Target, a DUF3788 domain-containing protein from Bacillota (possibly a single domain of it): MMEEANRLTDKMCKPTEQQIQEFIGPAGVQRLEKFEVSLDQHYDLKRELRFPFGRQDGWGYRYAHKKSLLCYVFFEEGGIACTLSINDKGAPKVEAMLDQLQPHIQALWRNRYPCGKQGGWLHPKIKTDEDLNDIIALLAIKVSPKKS

Starting design, a 70-residue minibinder: SDLLAVVRPGMTDREKVLRMMNELYRRFQAAKATGATEGEDALLAKMSEPELMNYAEDAVKRVMDELEAQ

Folding the sequences together gives this model.
Amino acid sequence: MMEEANRLTDKMCKPTEQQIQEFIGPAGVQRLEKFEVSLDQHYDLKRELRFPFGRQDGWGYRYAHKKSLLCYVFFEEGGIACTLSINDKGAPKVEAMLDQLQPHIQALWRNRYPCGKQGGWLHPKIKTDEDLNDIIALLAIKVSPKKS
Amino acid sequence: SDLLAVVRPGMTDREKVLRMMNELYRRFQAAKATGATEGEDALLAKMSEPELMNYAEDAVKRVMDELEAQ
């Protein structure tokens, strides 16, 4: 990992919303708010504060559409990062649109840790609106957006 | 299941978690394909994928807590 940022890694110290906001900073708060607005427009969004994967990932929000996992957002000093999986059914769909994603997101896909035989886990940072858009596109492959 | 079998010293926590998640996912796929009727595989065969992901998160967290306590 080229960009290792500090995370909230003490599972015995559950952060409050204020502590999260202070840790991720104003830019992190803005990105998180934009991300949640975008998700809420497409999904019946459920958010839970969790410590899902151990001390290197730390505390984060687990986002689900009803009971279907969308992604995790982990709190970093000054920002946020996303962790999401694409299964074998989704992998060909990612391949079909891969050239529409930013080069660094394409690299994450190519270097993905396996999820099934063809799928994988991606760990993108959310630094720009373009990052957010690429992540939303990937989530739409993972879990179909709700229809009107 | 014995998820410790896919974990090695020197792996990061993320690597350990994702290897164990993938092992459970692989077992889930195999259990569904074979129609497993015994043990944990029978439970896996009856799960939906969202149920599997929730099961896996809990199981992997338990193993990681044990490793951290060592």

The site spans several target strands and neighbouring loops. The binder's first helix lies against the target's Phe53, Tyr113 and Trp121 and reaches the loop from Arg55 to Asp57. Its third helix faces the target's Arg50, Arg62, Ser68 and Tyr72. All structures and shifts in binding described here are computed, and none is measured.

M20V shortens Met20, a residue in the binder's first helix with no lasting contact to the target. The mutant ranks far lower than the starting design. It cannot be placed reliably on the target, and no lost contact explains this. Methionine may support the binder's own fold, where the shorter, β-branched valine would fit poorly.

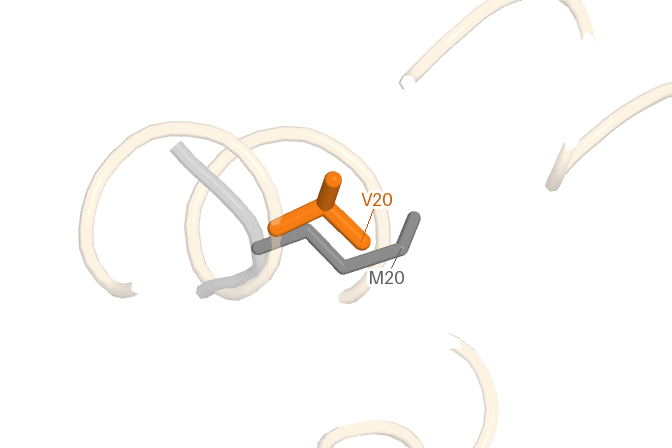
M20V, with no target residue near enough to draw; close-ups show the old side chain in gray, the new one in orange and target residues in blue. In every panel, a dashed line is a polar contact in that particular model; a bond that most other predictions lack is treated as absent in the text.

N22S alters the binder's Asn22, which rests against the target's Pro114 and hydrogen-bonds to the backbone of Gly116. This change is predicted to weaken binding. The position of the binder becomes uncertain. Serine is still polar, but it may be too short to reach the backbone as the amide does.

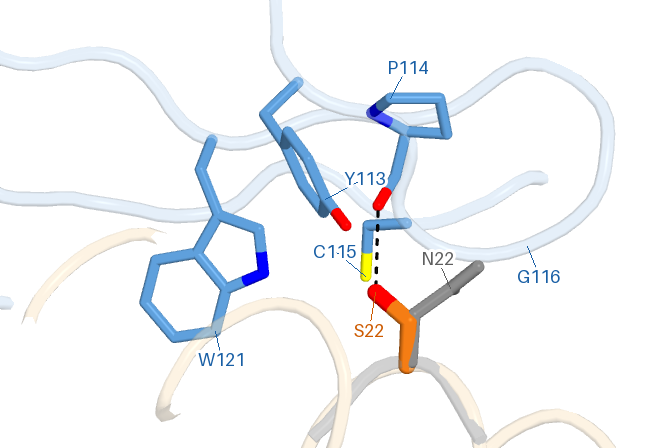
N22S beside the target's Tyr113 to Gly116 and Trp121.

R14Q removes a positive charge from the first helix. The binder's Arg14 forms a salt bridge with the target's Asp57 and leans on His123, though it also sits near the like-charged Arg7. The mutant ranks far worse, and no dependable binding mode emerges. The salt bridge and arginine's long reach probably outweigh any repulsion from Arg7.

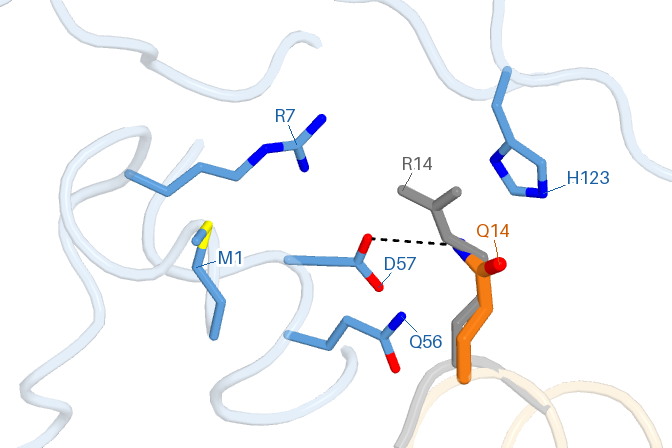
R14Q among the target's Arg7, Gln56, Asp57 and His123.

Q29T replaces the binder's Gln29, which hydrogen-bonds to the target's Asp88 from farther along the first helix. It ranks higher and becomes the running best. Thr29 makes no regular contact with the target, so the contacts do not account for the gain. An exposed hydrogen bond from a flexible side chain may simply be worth little here.

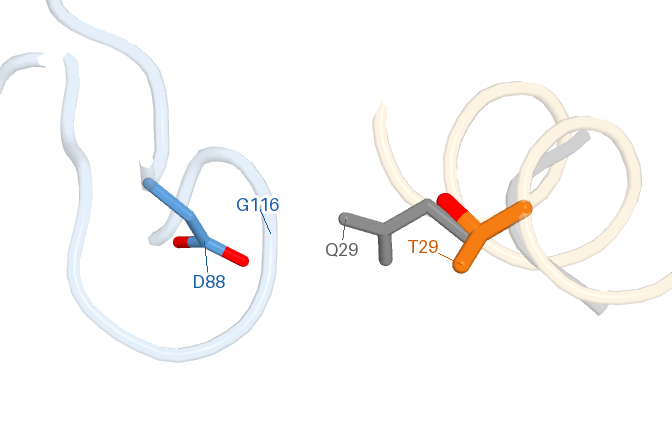
Q29T near the target's Asp88 and Gly116.

D13V puts a hydrophobic residue near the start of the first helix. In the running best, the binder's Asp13 touches the target's Gly54 and engages Arg55 through both a salt bridge and a hydrogen bond to its backbone. Predicted binding is much weaker, and the modelled placement is no longer trustworthy. Valine can make neither polar interaction, which is a likely cause.

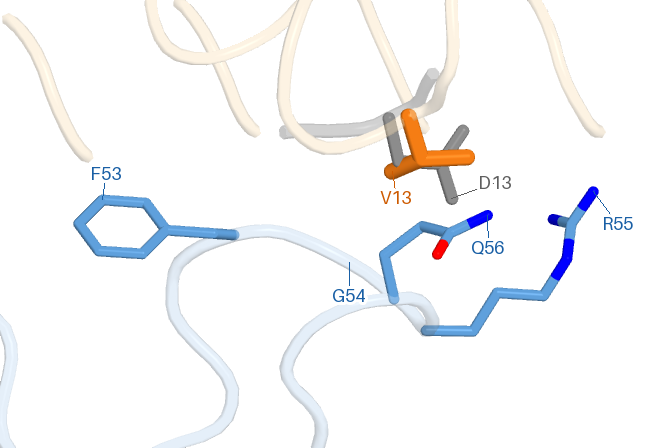
D13V against the target loop from Phe53 to Gln56.

P50L changes the binder's Pro50, which sits early in the third helix and touches the target's Ser68. The mutant ranks better and takes over as the running best, keeping Q29T. The binder shifts: Leu50 nestles against the target's Arg62, Ala64 and Lys67, and its backbone hydrogen-bonds to that of Lys67. Leucine offers more hydrophobic surface and a backbone NH that proline lacks, and either could help.

The shift also reaches the first helix. The binder's Met21 meets the target's Phe53, and Asn22 now hydrogen-bonds to Trp121 and the Pro114 backbone. The binder's Asp13 gives up its hold on Gly54 and Arg55, so those contacts appear dispensable in the new arrangement.

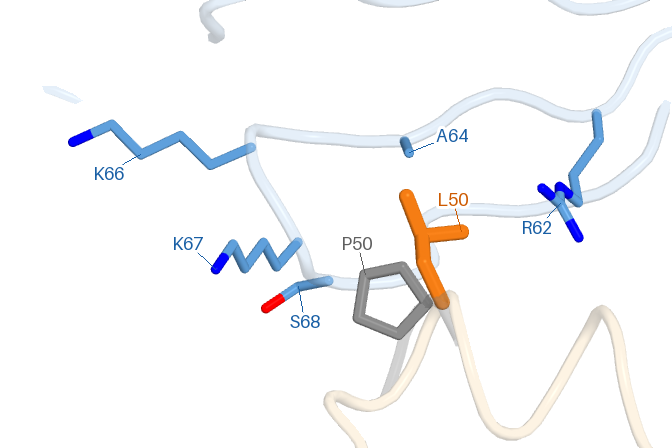
P50L with the target's Arg62, Ala64 and Lys66 to Ser68, the old binder superimposed on the new pose.

R26Q neutralises the binder's Arg26, a first-helix residue that has no consistent partner on the target. It ranks below the running best. Gln26 finds no partner either, but the binder's Asn22 trades its bonds to Pro114 and Trp121 for one to the Gly116 backbone, and Glu15 leaves the target's Tyr113. The effect seems indirect, perhaps through how the helix is seated.

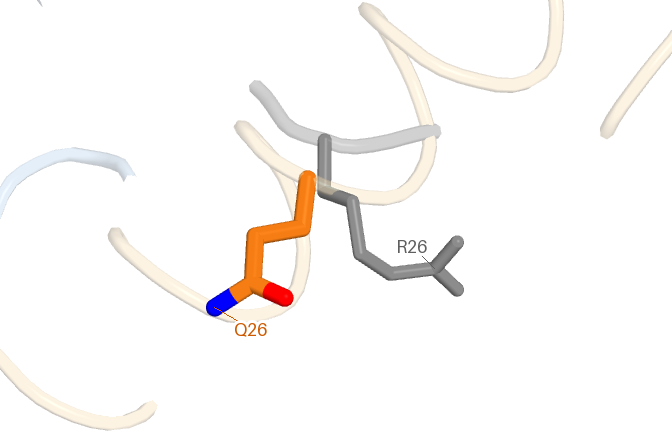
R26Q, with no target residue close enough to be shown.

L18Q introduces an amide at the binder's Leu18, which lies against the target's Tyr113 and Trp121. The change is predicted to weaken binding. Gln18 still touches Tyr113 but loses Trp121, and the binder's Asn22 again swaps its Pro114 and Trp121 bonds for the Gly116 backbone. A polar group is probably a poorer match than leucine for these aromatic rings.

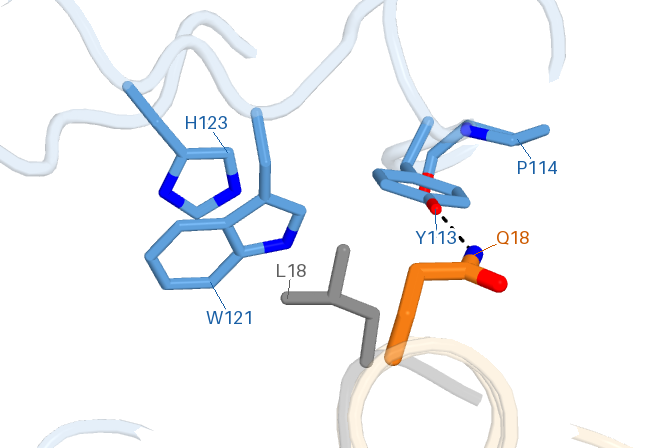
L18Q beside the target's Tyr113, Pro114, Trp121 and His123.

V17M lengthens the binder's Val17, which is in contact with the target's Phe53 and Gln56. This mutant ranks much lower. Met17 keeps Phe53 but not Gln56, and the binder's Lys61 loses a hydrogen bond to the backbone of the target's Phe51. Since both side chains are hydrophobic, shape is the likelier issue, with compact valine fitting the loop more closely.

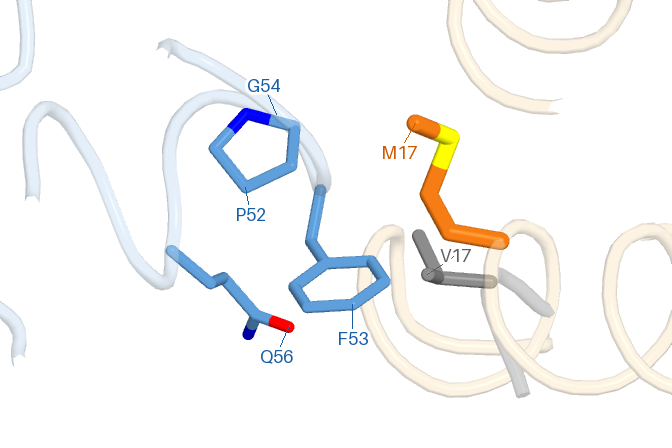
V17M against the target's Pro52, Phe53, Gly54 and Gln56.

E68Q takes the charge off the binder's Glu68, which in the running best forms a salt bridge from the end of the third helix to the target's Arg55. The ranking is essentially unchanged, and the change is not kept. Gln68 lies along Arg55, bonds to it through its own backbone, and hydrogen-bonds to Gln56. These neutral contacts plausibly make up for the salt bridge.

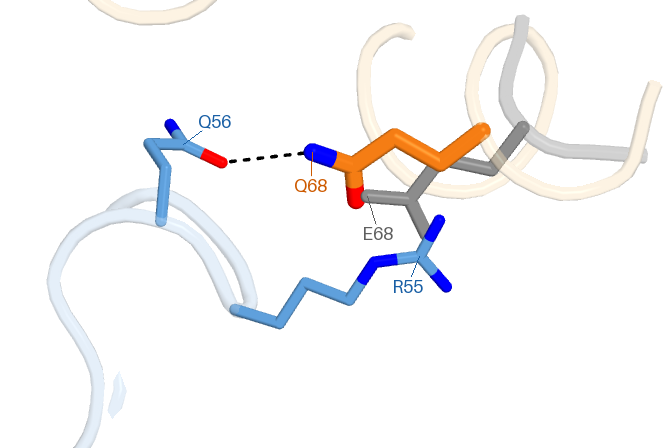
E68Q next to the target's Arg55 and Gln56.

M21Y brings an aromatic ring to the binder's Met21, which touches the target's Phe53 and Trp121. The mutant ranks higher, so M21Y joins Q29T and P50L in the running best. Tyr21 stays against Phe53 and hydrogen-bonds to the Pro52 backbone, although it leaves Trp121 and the binder's Glu57 parts from the target's Tyr72. The ring contact, the new bond or a stiffer side chain could each contribute.

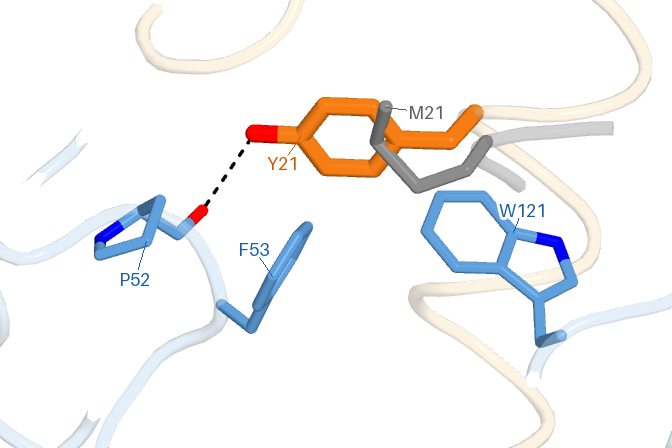
M21Y with the target's Pro52, Phe53 and Trp121.

D65A trims the binder's Asp65 in the third helix. It pairs with the target's Lys11 in the starting design but has no persistent contact in the running best. The mutant ranks worse. Ala65 also stays clear of the target, while the binder's Glu57 lies less closely against Arg50 and Lys61 moves away from Lys11. The contacts give no clear reason, though the negative charge may help at a distance on this basic surface.

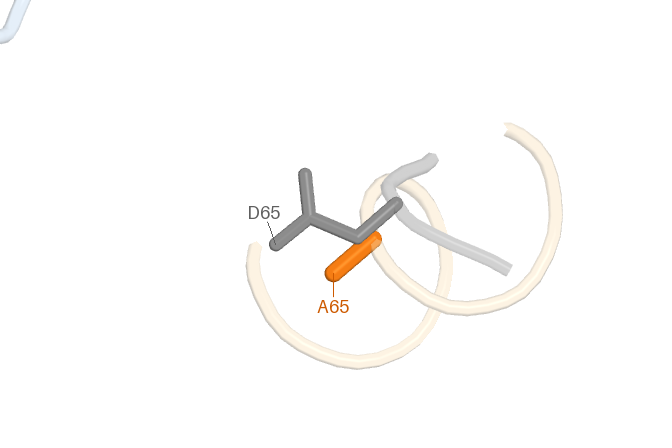
D65A, with no target residue within drawing range.

Y21I exchanges the binder's Tyr21, with its Phe53 contact and bond to the Pro52 backbone, for a branched aliphatic residue. The two rank about level, and tyrosine stays. Ile21 touches the target's Phe53 and Trp121, while the binder's Met53 reaches Phe53 and Glu57 regains its hydrogen bond to Tyr72. Neither a ring nor the Pro52 bond seems required, then. Isoleucine has the same partners as methionine, so its apparent advantage may lie in shape or lower flexibility.

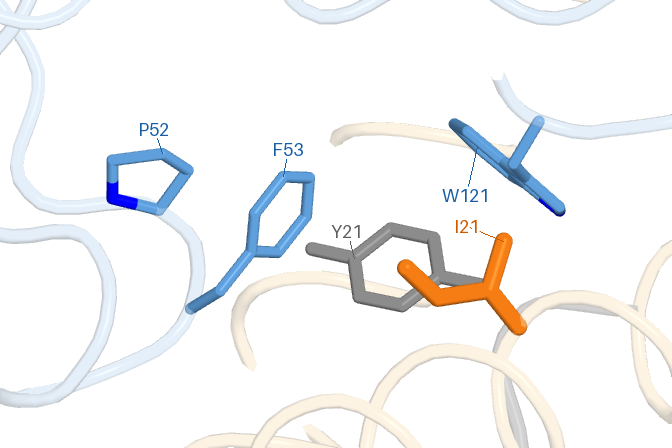
Y21I with the target's Pro52, Phe53 and Trp121.

E57D shortens the binder's Glu57 by one methylene. From the middle of the third helix, this glutamate forms salt bridges with the target's Arg50 and Arg62 and lies against Arg50 and Pro52. The change is predicted to weaken binding sharply, and it leaves no reliable model of the complex. The charge is preserved, so aspartate probably lacks the reach to engage both arginines.

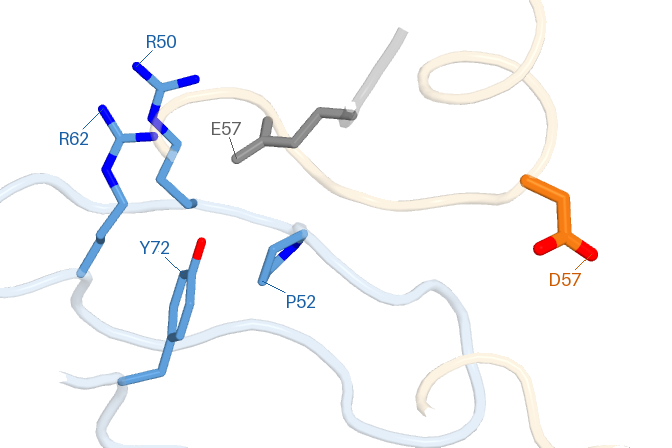
E57D superimposed on the earlier design's pose, with the target's Arg50, Pro52, Arg62 and Tyr72.

E57W places a large aromatic group at the same glutamate, between the target's Arg50 and Arg62. It ranks far below the running best, again with an uncertain placement. Tryptophan can stack on arginine, but it cannot form salt bridges and may crowd the site. Together with E57D, this suggests that both charge and length matter.

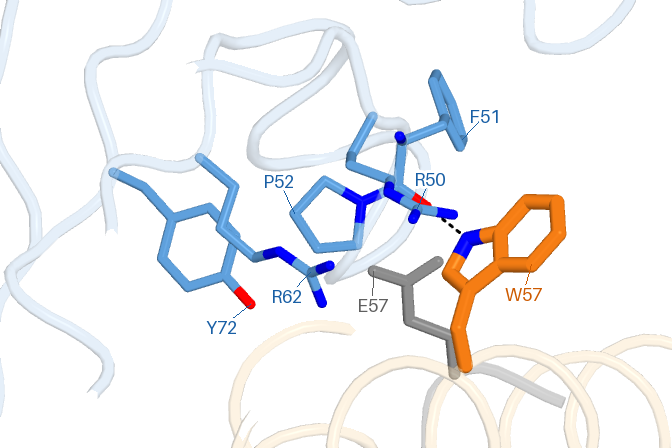
E57W among the target's Arg50, Phe51, Pro52, Arg62 and Tyr72.

L18Q is now made in the design carrying Tyr21, where the binder's Leu18 still rests on the target's Tyr113 and Trp121. The mutant ranks lower. As before, Gln18 keeps only Tyr113, and the binder's Asn22 loses its bonds to Pro114 and Trp121. A new salt bridge from the binder's Glu49 to the target's Lys142 evidently does not compensate. The repeat supports a preference for a hydrophobic residue here.

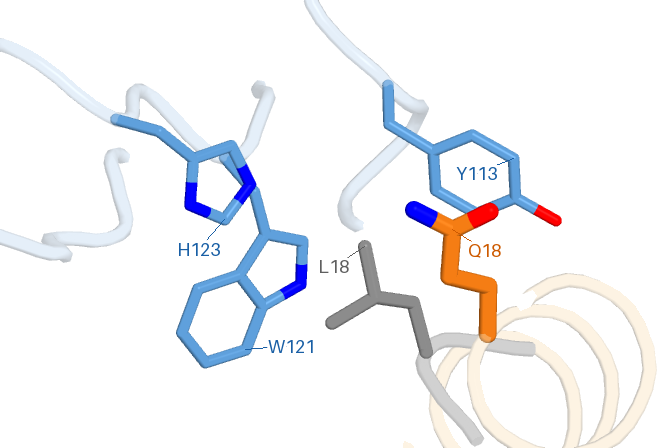
L18Q beside the target's Tyr113, Trp121 and His123.

The best design overall carries M21Y, Q29T and P50L. It ranks far above the start, and its interface is predicted with confidence.

Final design: SDLLAVVRPGMTDREKVLRMYNELYRRFTAAKATGATEGEDALLAKMSELELMNYAEDAVKRVMDELEAQ

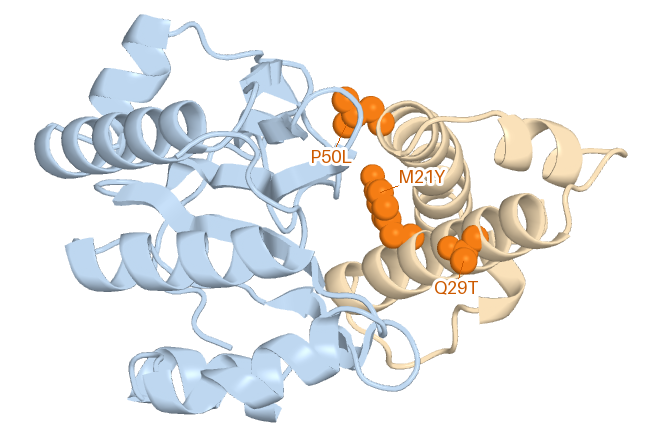
The final complex, with the target in pale blue, the binder in pale orange and the side chains that differ from the start as orange spheres.

The predictions favor a first helix that covers the target's aromatic residues with well-fitted hydrophobic side chains. That means compact Val17 and either tyrosine or isoleucine at binder position 21 against Phe53, with Leu18 against Tyr113 and Trp121. Around them, the binder's Asn22 supplies an amide for Trp121 and the Pro114 backbone, and Arg14 pairs with Asp57. On the third helix, the predictions favor Leu50 beside the target's Ala64 and Lys67, and a full-length glutamate at position 57 for Arg50 and Arg62.

They disfavor shortening the binder's Asn22 or Glu57, lengthening Val17, making Leu18 polar, or removing the charge from Arg14 or Glu57. Valine at position 13 also fares badly, though it is tested only before the binder shifts. Position 68 tolerates a neutral amide, and position 29 needs no bond to the target's Asp88. Lack of contact does not make a position free to change, since replacing the binder's Met20, Arg26 or Asp65 is predicted to weaken binding in each case.